Researcher: The target is a glutathione S-transferase C-terminal domain-containing protein from Alphaproteobacteria.

Target sequence: KYRRQDWYPTEAPEEAAVVQWLMVAESEIARGPNDARLHDKFGYQIDVAGARAKAGRILEVLEQHLSTRDWLEVGRPTIADIACFPYVALSHEGGVSLEPYRAVRGWVDRIKALPDFTPMPAI

Starting antibody Fv: VH: QVQLQQPGAELVKPGASVKMSCKASGYISIDDAITWVKQRPGQGLEWIGDILLVIGFKNYNEKFKSKATLTVDTSSSTAYMQLRSLTSEDSAVYYCARSLWLFGLLESRIVYWGQGTSVTVSS VL: DIVLTQSPVSLAVSLGQRATISCRASESVSRLGYSYMYWYQQKPGQAPKLLIYRASNLQSGIPARFSGSGSRTDFTLTIHPVEADDVATYYCQQSLYFLITFGGGTKLEIK

Structure prediction before any mutation:
């Protein structure tokens, strides 16, 4: 009933876990590293010091979570990883380095190695 | 207002490949995708697949996985679709459309359509 | 895949009267209180144009004589009153779980 690579789990416990990370992508990651990037790269009027502080907090949460996991949930890549990935991977464009976050960097590398991605030189 | 630019027509020989472009303008967010749709003369609409413009994540209709390859150049906000091993069944108008992936709702919405590229496969 | 079956395949309606187009999904396209059904108008030689999103919401710039209704598996596009400019083919479309399918189309003519 599932496709070979199940990006969209439909069973209730797995779906709920994935949806929680989708909400994190649209809140904590958007308001942290993405807002910092919008300020630095595109000139948006944003409290960039606040955005960078939020970025540090969410990156620490991600670092701890990924220190014992290869993927955000369900033990395989899902849409949760896809939704969270771009703003984390591009956080340097908002002045937020991933250097302190070894588990996050490993996760970024695992996603870049997926066959479902077009090569992205900026990441 | 978002506009999509597609080439108007392509004439190709059976067995060859064709690569067509779809350039998006305006601000591009993480949830923006290009959706590709096939329409043969006098026939209905068939979804081919999507590609997310920022991260290059590809989402194919299984029917088209062996026929179509979706790529993106994020620096120019341009999506590409390559069709290979062309036959007369591939003669169609191919639309690109701009979609929003609503990750929290687990669905996508087509927002704007390009004017289509007419592909004619003839010897 | 969720199969969408439109009926009728074609219809002819007098100016000023009501046109009703049905779309039935093989599985529910409703989730979390929303129905992920969309309606498009396509005139010959043109790209499809979005009329209705999420079953019943009128897209900006579309005349109020277009309306959508339904939920779960049964959906309706209504055009009232029909005008000459409405000659077109109409498609329903669903996108639940990012897997897009289209109905087969309904051709509207003026009689």
């Amino acid at each position: 009933k599932y496709r070979r690579q199940d990006w969209y789990p439909t069973e209730a416990p797995e779906e709920a876990a994935v949806v929680q990370w989708l909400m994190v992508a649209e809140s904590e990651i958007a308001r942290g590293p993405n807002d910092a990037r919008l300020h630095d790269k595109f000139g948006y009027q944003i409290d960039v010091a606040g955005a960078r502080a939020k970025a540090g907090r969410i990156l620490e949460v991600l670092e701890q979570h990924l220190s014992t996991r290869d993927w955000l949930e369900v033990g395989r890549p899902t849409i949760a990883d896809i939704a969270c990935f771009p703003y984390v991977a591009l956080s340097h464009e908002g002045g937020v380095s991933l250097e302190p976050y070894r588990a996050v960097r490993g996760w970024v590398d695992r996603i870049k190695a997926l066959p479902d991605f077009t090569p992205m030189p900026a990441i | 207002q978002v506009q999509l630019q597609q080439p108007g027509a392509e004439l190709v020989k059976p067995g060859a490949s064709v690569k067509m472009s779809c350039k998006a303008s305006g601000y591009i967010s993480i949830d923006d995708a290009i959706t590709w749709v096939k329409q043969r003369p006098g026939q209905g609409l068939e979804w081919i697949g999507d590609i997310l413009l920022v991260i290059g994540f590809k989402n194919y209709n299984e029917k088209f996985k062996s026929k179509a390859t979706l790529t993106v150049d994020t620096s120019s906000s341009t999506a590409y679709m390559q069709l290979r091993s062309l036959t007369s069944e591939d003669s169609a108008v191919y639309y690109c459309a701009r979609s929003l992936w609503l990750f929290g709702l687990l669905e996508s919405r087509i927002v704007y359509w390009g004017q289509g590229t007419s592909v004619t496969v003839s010897s | 895949d969720i199969v969408l079956t439109q009926s009728p395949v074609s219809l002819a309606v007098s100016l000023g009267q009501r046109a009703t187009i049905s779309c039935r999904a093989s599985e529910s396209v409703s989730r979390l209180g929303y129905s992920y059904m969309y309606w498009y108008q396509q005139k010959p030689g043109q790209a499809p144009k979005l009329l209705i999103y999420r079953a019943s919401n009128l897209q900006s710039g579309i005349p109020a004589r277009f309306s959508g209704s339904g939920s779960r598996t049964d959906f309706t596009l209504t055009i009232h009153p029909v005008e000459a400019d409405d000659v077109a083919t109409y498609y329903c479309q669903q996108s639940l779980y990012f897997l897009i399918t289209f109905g087969g189309g309904t051709k509207l003519e003026i009689k």

Modeller: Every structure and outcome here comes from computation, with nothing measured in an assay.

Researcher: Numbering runs sequentially along each chain, with H: and L: marking the antibody's heavy and light chains and target residues unprefixed. The first candidate has methionine in place of L:Tyr97, a CDR-L3 residue that rests against Thr10. How would that change engagement with the target?

Modeller: It is predicted to strengthen engagement, so this becomes the working design. L:Met97 lies against Arg4 and Tyr8 instead, and the heavy chain picks up contacts with Met120 and Ile123. A flexible, nonpolar side chain may fit here more easily than a rigid ring.

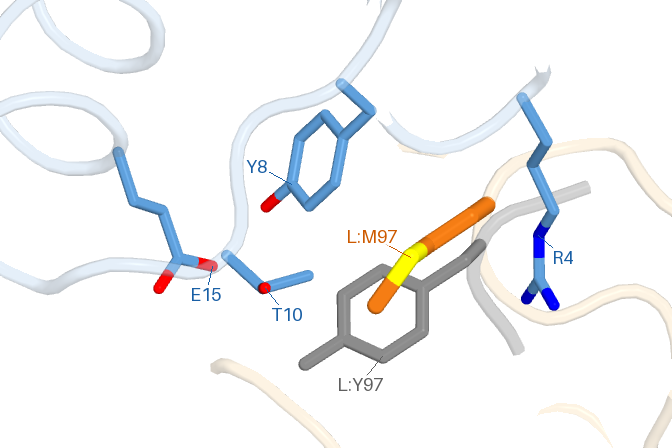
Methionine in place of L:Tyr97 near Arg4, Tyr8, Thr10 and Glu15, with the old side chain gray, the new one orange and target residues blue. Throughout, dashed lines are the polar contacts of just the one model drawn; a bond that most other predictions lack is treated as absent in the text.

Researcher: Next come threonine in place of H:Ile28, tryptophan in place of H:Ile55 and histidine in place of H:Phe103. H:Ile28 has no stable contact, H:Ile55 in CDR-H2 meets Phe85, Pro86, Phe117 and Ile123, and H:Phe103 in CDR-H3 covers Ile79, Ile82 and Ala83. How does this candidate fare?

Modeller: It fares far worse in the prediction, with no reliable placement on the target. Two hydrophobic contact points change at once, and this candidate cannot show which substitution is responsible.

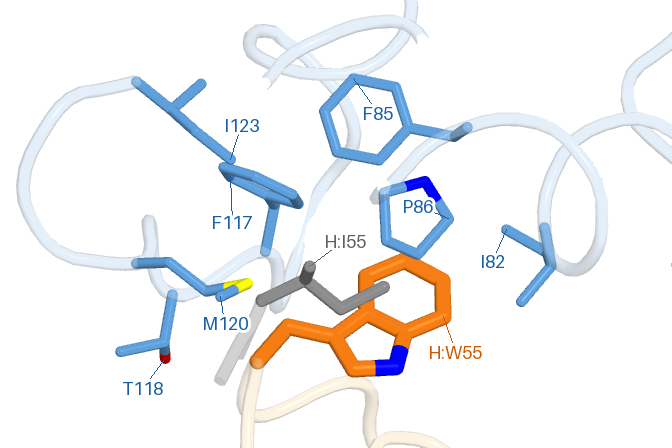
Tryptophan in place of H:Ile55, with target residues including Phe85, Pro86, Phe117 and Ile123.

Researcher: Take tryptophan in place of H:Ile55 alone, at that same hydrophobic patch. Is it true that this would impair recognition?

Modeller: True, predicted recognition is greatly impaired. The indole reaches Ile82, Phe85, Phe117 and Met120, but two backbone hydrogen bonds disappear, from H:Gly56 to Thr118 and from H:Lys58 to Asp116. In this setting, the larger ring seems to push CDR-H2 out of register with the target's loop.

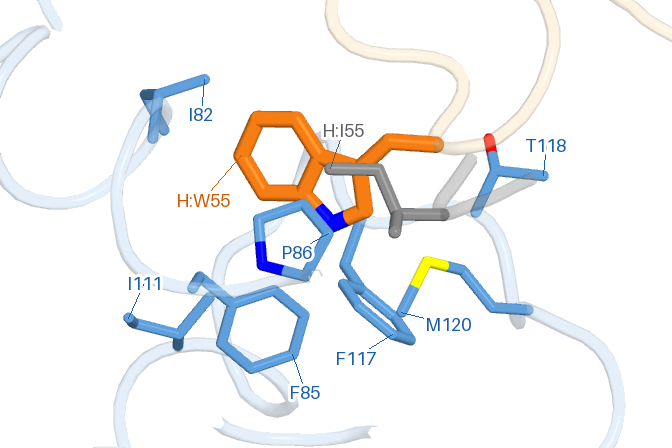
Tryptophan in place of H:Ile55, with target residues including Ile82, Phe85, Phe117 and Met120.

Researcher: Now consider asparagine in place of H:Asp31, tryptophan in place of H:Phe103 and tyrosine in place of L:Phe98. H:Asp31 in CDR-H1 grazes Tyr87, H:Phe103 sits on Ile79, Ile82 and Ala83, and L:Phe98 in CDR-L3 touches Ile79. Does the antibody bind better?

Modeller: No, predicted binding is about the same, and the working design stays. H:Trp103 keeps those three partners and adds Glu26, including a hydrogen bond from its backbone. L:Tyr98 still meets Ile79, while H:Asn31 has no lasting contact. The aromatic swaps appear tolerated, though gains and losses could be cancelling.

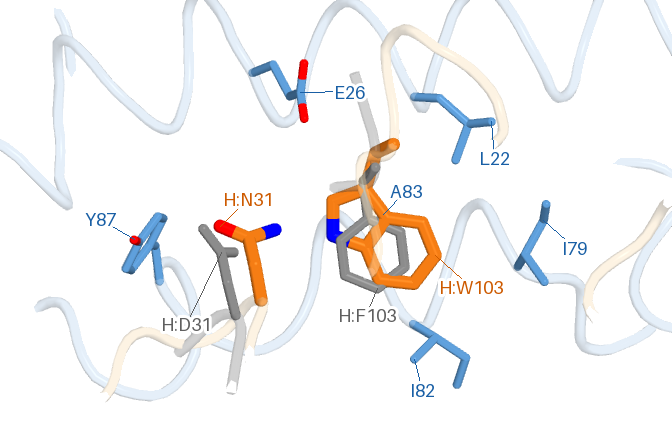
Tryptophan in place of H:Phe103 and asparagine in place of H:Asp31, with target residues including Glu26, Ile79, Ile82, Ala83 and Tyr87.

Researcher: With only histidine in place of H:Phe103, over the same three helical residues, does the candidate bind less or more avidly?

Modeller: Less avidly, by the prediction. H:His103 retains only Ala83, and the framework residue H:Val72 loses Met120. The smaller, more polar ring probably covers the two isoleucines poorly.

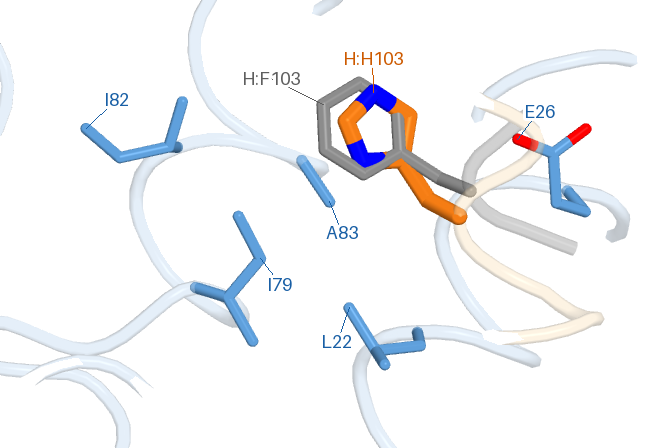
Histidine in place of H:Phe103, with target residues including Ile79, Ile82 and Ala83.

Researcher: Another candidate has glycine in place of H:Leu53, aspartate in place of H:Gly56 and methionine in place of L:Leu32. H:Leu53 brushes Met120, H:Gly56 bonds to the backbone of Thr118, and L:Leu32 in CDR-L1 lightly touches Tyr8 and Val19. Does it lose or gain affinity?

Modeller: It loses a great deal of predicted affinity, and no dependable complex emerges. Aspartate could disturb the close backbone pairing, and a new glycine could loosen CDR-H2, but their effects cannot be separated.

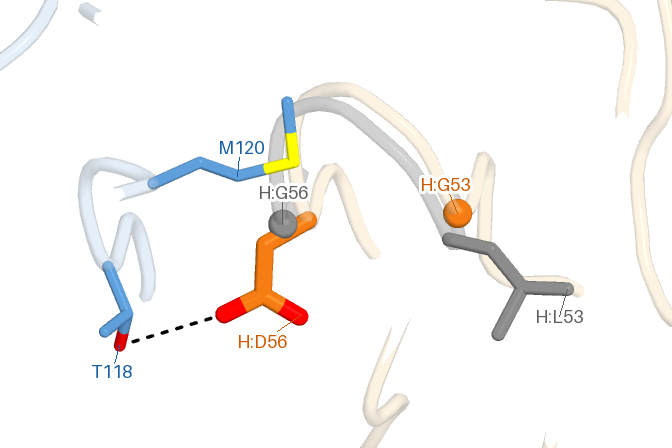
Aspartate in place of H:Gly56 and glycine in place of H:Leu53, with Thr118 and Met120.

Researcher: How would glutamate in place of L:Met97, which lies against Arg4 and Tyr8, change engagement?

Modeller: Predicted engagement weakens sharply, leaving no trustworthy pose. Although Arg4 might seem a natural partner for an acid, the site apparently prefers an uncharged side chain, perhaps because a carboxylate is costly to shield from water.

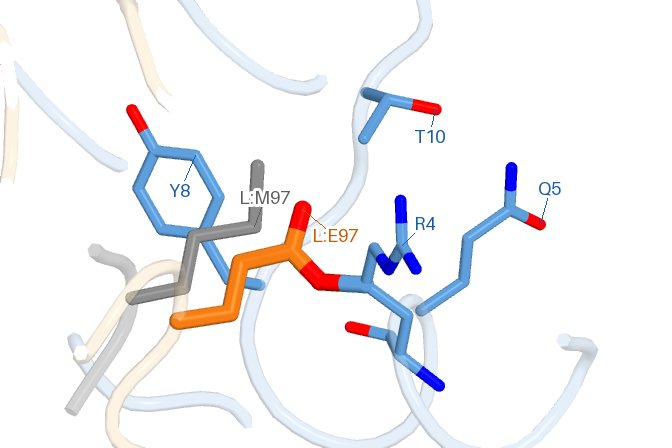
Glutamate in place of L:Met97, with Arg4, Gln5, Tyr8 and Thr10.

Researcher: How does tyrosine in place of H:Phe103, on Ile79, Ile82 and Ala83, compare with the working design?

Modeller: It fares about equally in the prediction and is not kept. H:Tyr103 holds Ile79 and Ala83, trades Ile82 for Leu22 and Glu26, and makes a backbone hydrogen bond to Glu26. L:Met97 loses Arg4. The ring seems able to shift here to accommodate the hydroxyl, without net benefit.

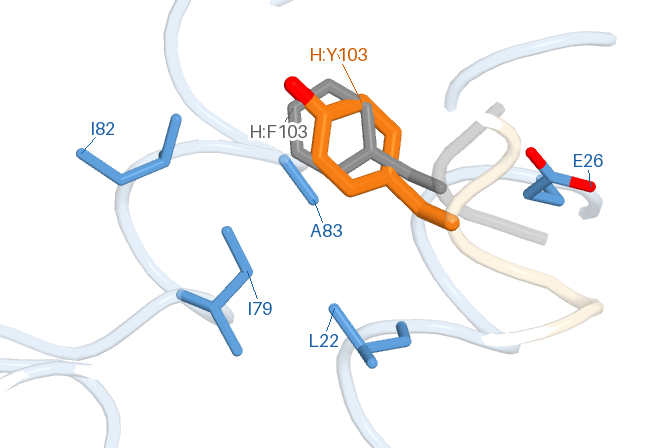
Tyrosine in place of H:Phe103, with Leu22, Glu26, Ile79, Ile82 and Ala83.

Researcher: Now combine tryptophan in place of H:Ile55, arginine in place of H:Gly104 and alanine in place of H:Ser108. H:Ile55 contacts Phe85, Pro86, Phe117 and Ile123. In CDR-H3, H:Gly104 skims Met23 and Glu26, and H:Ser108 has no regular partner. Is it true that these would impair recognition?

Modeller: Not true; predicted recognition improves, and all three enter the working design. H:Trp55 nestles against Ile82, Phe85, Pro86 and Phe117, H:Arg104 lies against Glu26, and H:Ala108 remains out of contact. H:Ile30 gains Arg37 and Leu90, and L:Arg31 bonds to the backbone of Thr10, though L:Met97 loses Arg4.

Tryptophan alone did badly, so its effect depends on its companions. A positive charge beside Glu26 is a plausible help, but neither CDR-H3 substitution is tested separately.

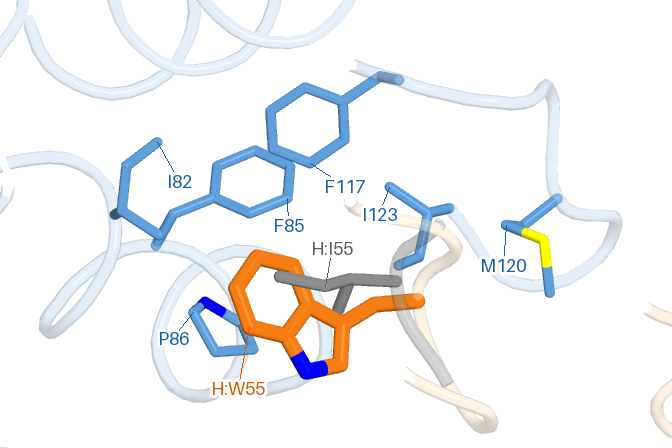
Tryptophan in place of H:Ile55, with target residues including Ile82, Phe85, Pro86 and Phe117.

Researcher: In this working design, H:Phe103 still covers Ile79, Ile82 and Ala83. Does it bind better with tyrosine in place of H:Phe103?

Modeller: No, binding is predicted to be worse. Tyrosine keeps those same partners, while H:Ile30 loses Arg37. This time the ring does not reach Glu26, possibly because H:Arg104 now occupies that space. A substitution that is neutral in one setting can carry a cost in another.

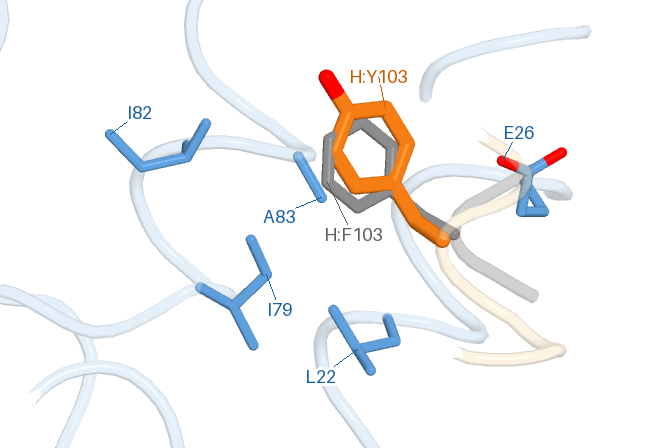
Tyrosine in place of H:Phe103, with Leu22, Glu26, Ile79, Ile82 and Ala83.

Researcher: Consider aspartate in place of H:Phe57, leucine in place of H:Phe103 and phenylalanine in place of H:Leu106. H:Phe57 in CDR-H2 touches Trp7, Ile82 and Asp116, H:Phe103 has its usual three partners, and H:Leu106 in CDR-H3 meets Tyr8 and Leu22. Is binding less or more avid?

Modeller: Far less avid, as modelled, with no convincing docked arrangement. Aspartate would remove a ring from a hydrophobic surface and put negative charge near Asp116. That is one possible cause, but the other two substitutions also reshape nonpolar contacts.

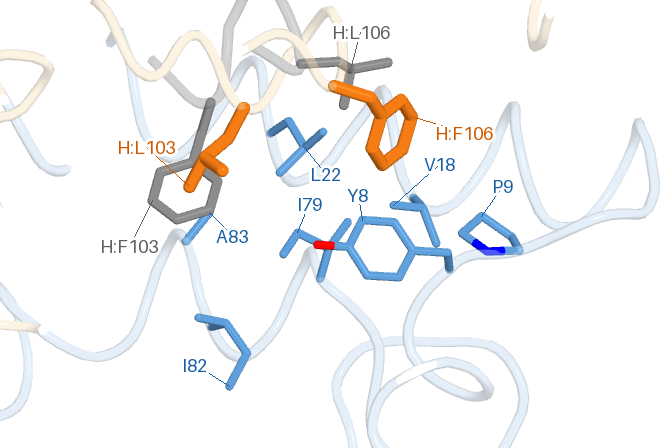
Phenylalanine in place of H:Leu106 and leucine in place of H:Phe103, with target residues including Tyr8, Leu22, Ile79, Ile82 and Ala83.

Researcher: H:Gly56 hydrogen-bonds to Thr118 through its backbone. Does methionine in place of H:Gly56 lose or gain affinity?

Modeller: The predicted loss is large. H:Met56 touches Thr118, but the hydrogen bonds are gone. H:Ile30 also loses Arg37 and Leu90, and H:Phe57 loses Asp116, although H:Trp55 gains Met120. Glycine probably permits a close approach or backbone shape that a side chain prevents, which would also fit the aspartate result.

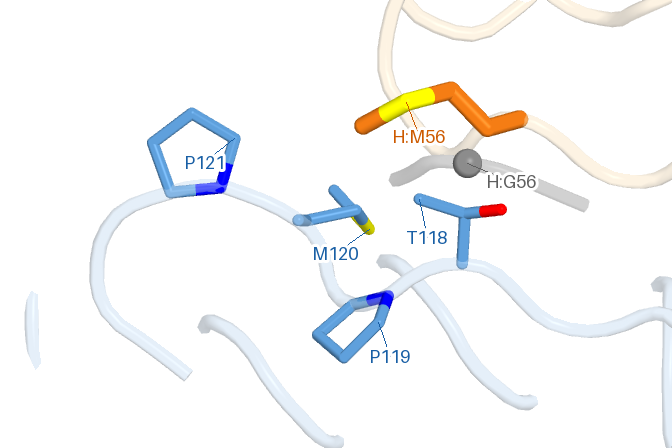
Methionine in place of H:Gly56, with Thr118, Pro119, Met120 and Pro121.

Researcher: H:Asp31 now forms a hydrogen bond with Tyr87. How would tyrosine in place of H:Asp31 change engagement?

Modeller: It greatly weakens predicted engagement. H:Tyr31 finds no steady partner, H:Ile30 loses Arg37 and H:Val72 loses Met120, despite new contacts from H:Trp55 to Met120 and H:Asn59 to Arg4. Asparagine was tolerated in an earlier combination, before this bond was present, so bulk may matter as well as the lost bond.

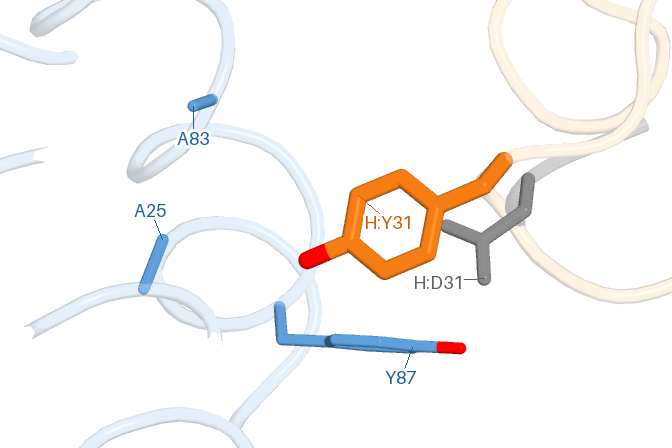
Tyrosine in place of H:Asp31, with Ala25, Ala83 and Tyr87.

Researcher: H:Leu52 in CDR-H2 makes no consistent contact with the target. How does phenylalanine in place of H:Leu52 fare?

Modeller: It fares better in the prediction and is kept. H:Phe52 makes no consistent contact either, and H:Thr74 loses Met120, so the contacts do not explain the gain. The ring might support the loop from within the antibody.

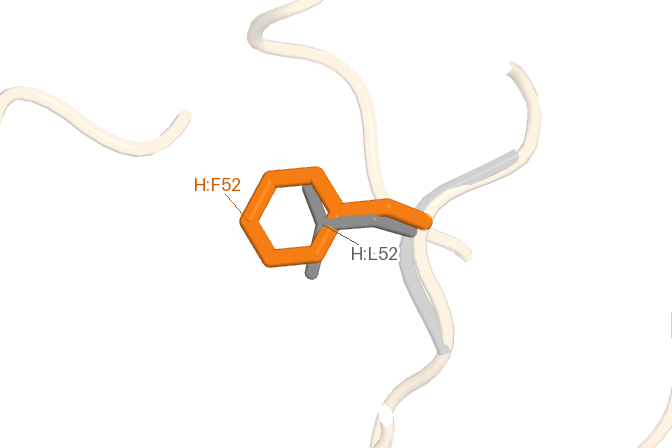
Phenylalanine in place of H:Leu52, with no target residue close enough to be drawn.

Researcher: Which design is best overall?

Modeller: That last candidate, which carries L:Met97, H:Phe52, H:Trp55, H:Arg104 and H:Ala108. It is predicted to bind far better than the starting antibody, with a confidently modelled interface.

Final sequence: VH: QVQLQQPGAELVKPGASVKMSCKASGYISIDDAITWVKQRPGQGLEWIGDIFLVWGFKNYNEKFKSKATLTVDTSSSTAYMQLRSLTSEDSAVYYCARSLWLFRLLEARIVYWGQGTSVTVSS VL: DIVLTQSPVSLAVSLGQRATISCRASESVSRLGYSYMYWYQQKPGQAPKLLIYRASNLQSGIPARFSGSGSRTDFTLTIHPVEADDVATYYCQQSLMFLITFGGGTKLEIK

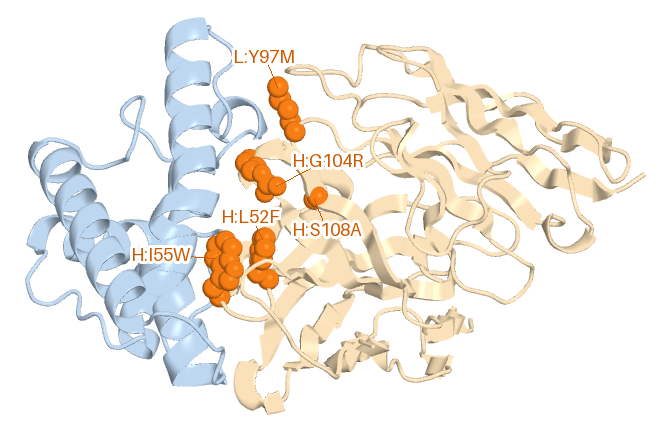
The whole final complex, with the target pale blue, the antibody pale orange and side chains that differ from the start as orange spheres.

Researcher: What does this target want from a binder?

Modeller: The predictions favor hydrophobic cover over the helical surface running from Ile79 to Leu90, supplied by H:Ile30, H:Trp55, H:Phe57, H:Phe103 and L:Phe98. Phenylalanine is the most dependable choice at H:103, whereas tryptophan at H:55 is favored only alongside H:Arg104 and H:Ala108. The target's Asp116 to Thr118 loop takes backbone hydrogen bonds from H:Lys58 and H:Gly56, and the latter is best left as glycine.

Around that core, the final model pairs H:Arg104 with Glu26 and L:Arg31 with Glu15 in salt bridges, and the small, polar H:Asp31 with Tyr87. Nonpolar L:Met97 and H:Leu106 cover Tyr8, and phenylalanine is preferred to leucine at H:52. The predictions argue against an acid at L:97, histidine at H:103, tyrosine at H:31 and anything that disrupts the backbone pairing of CDR-H2.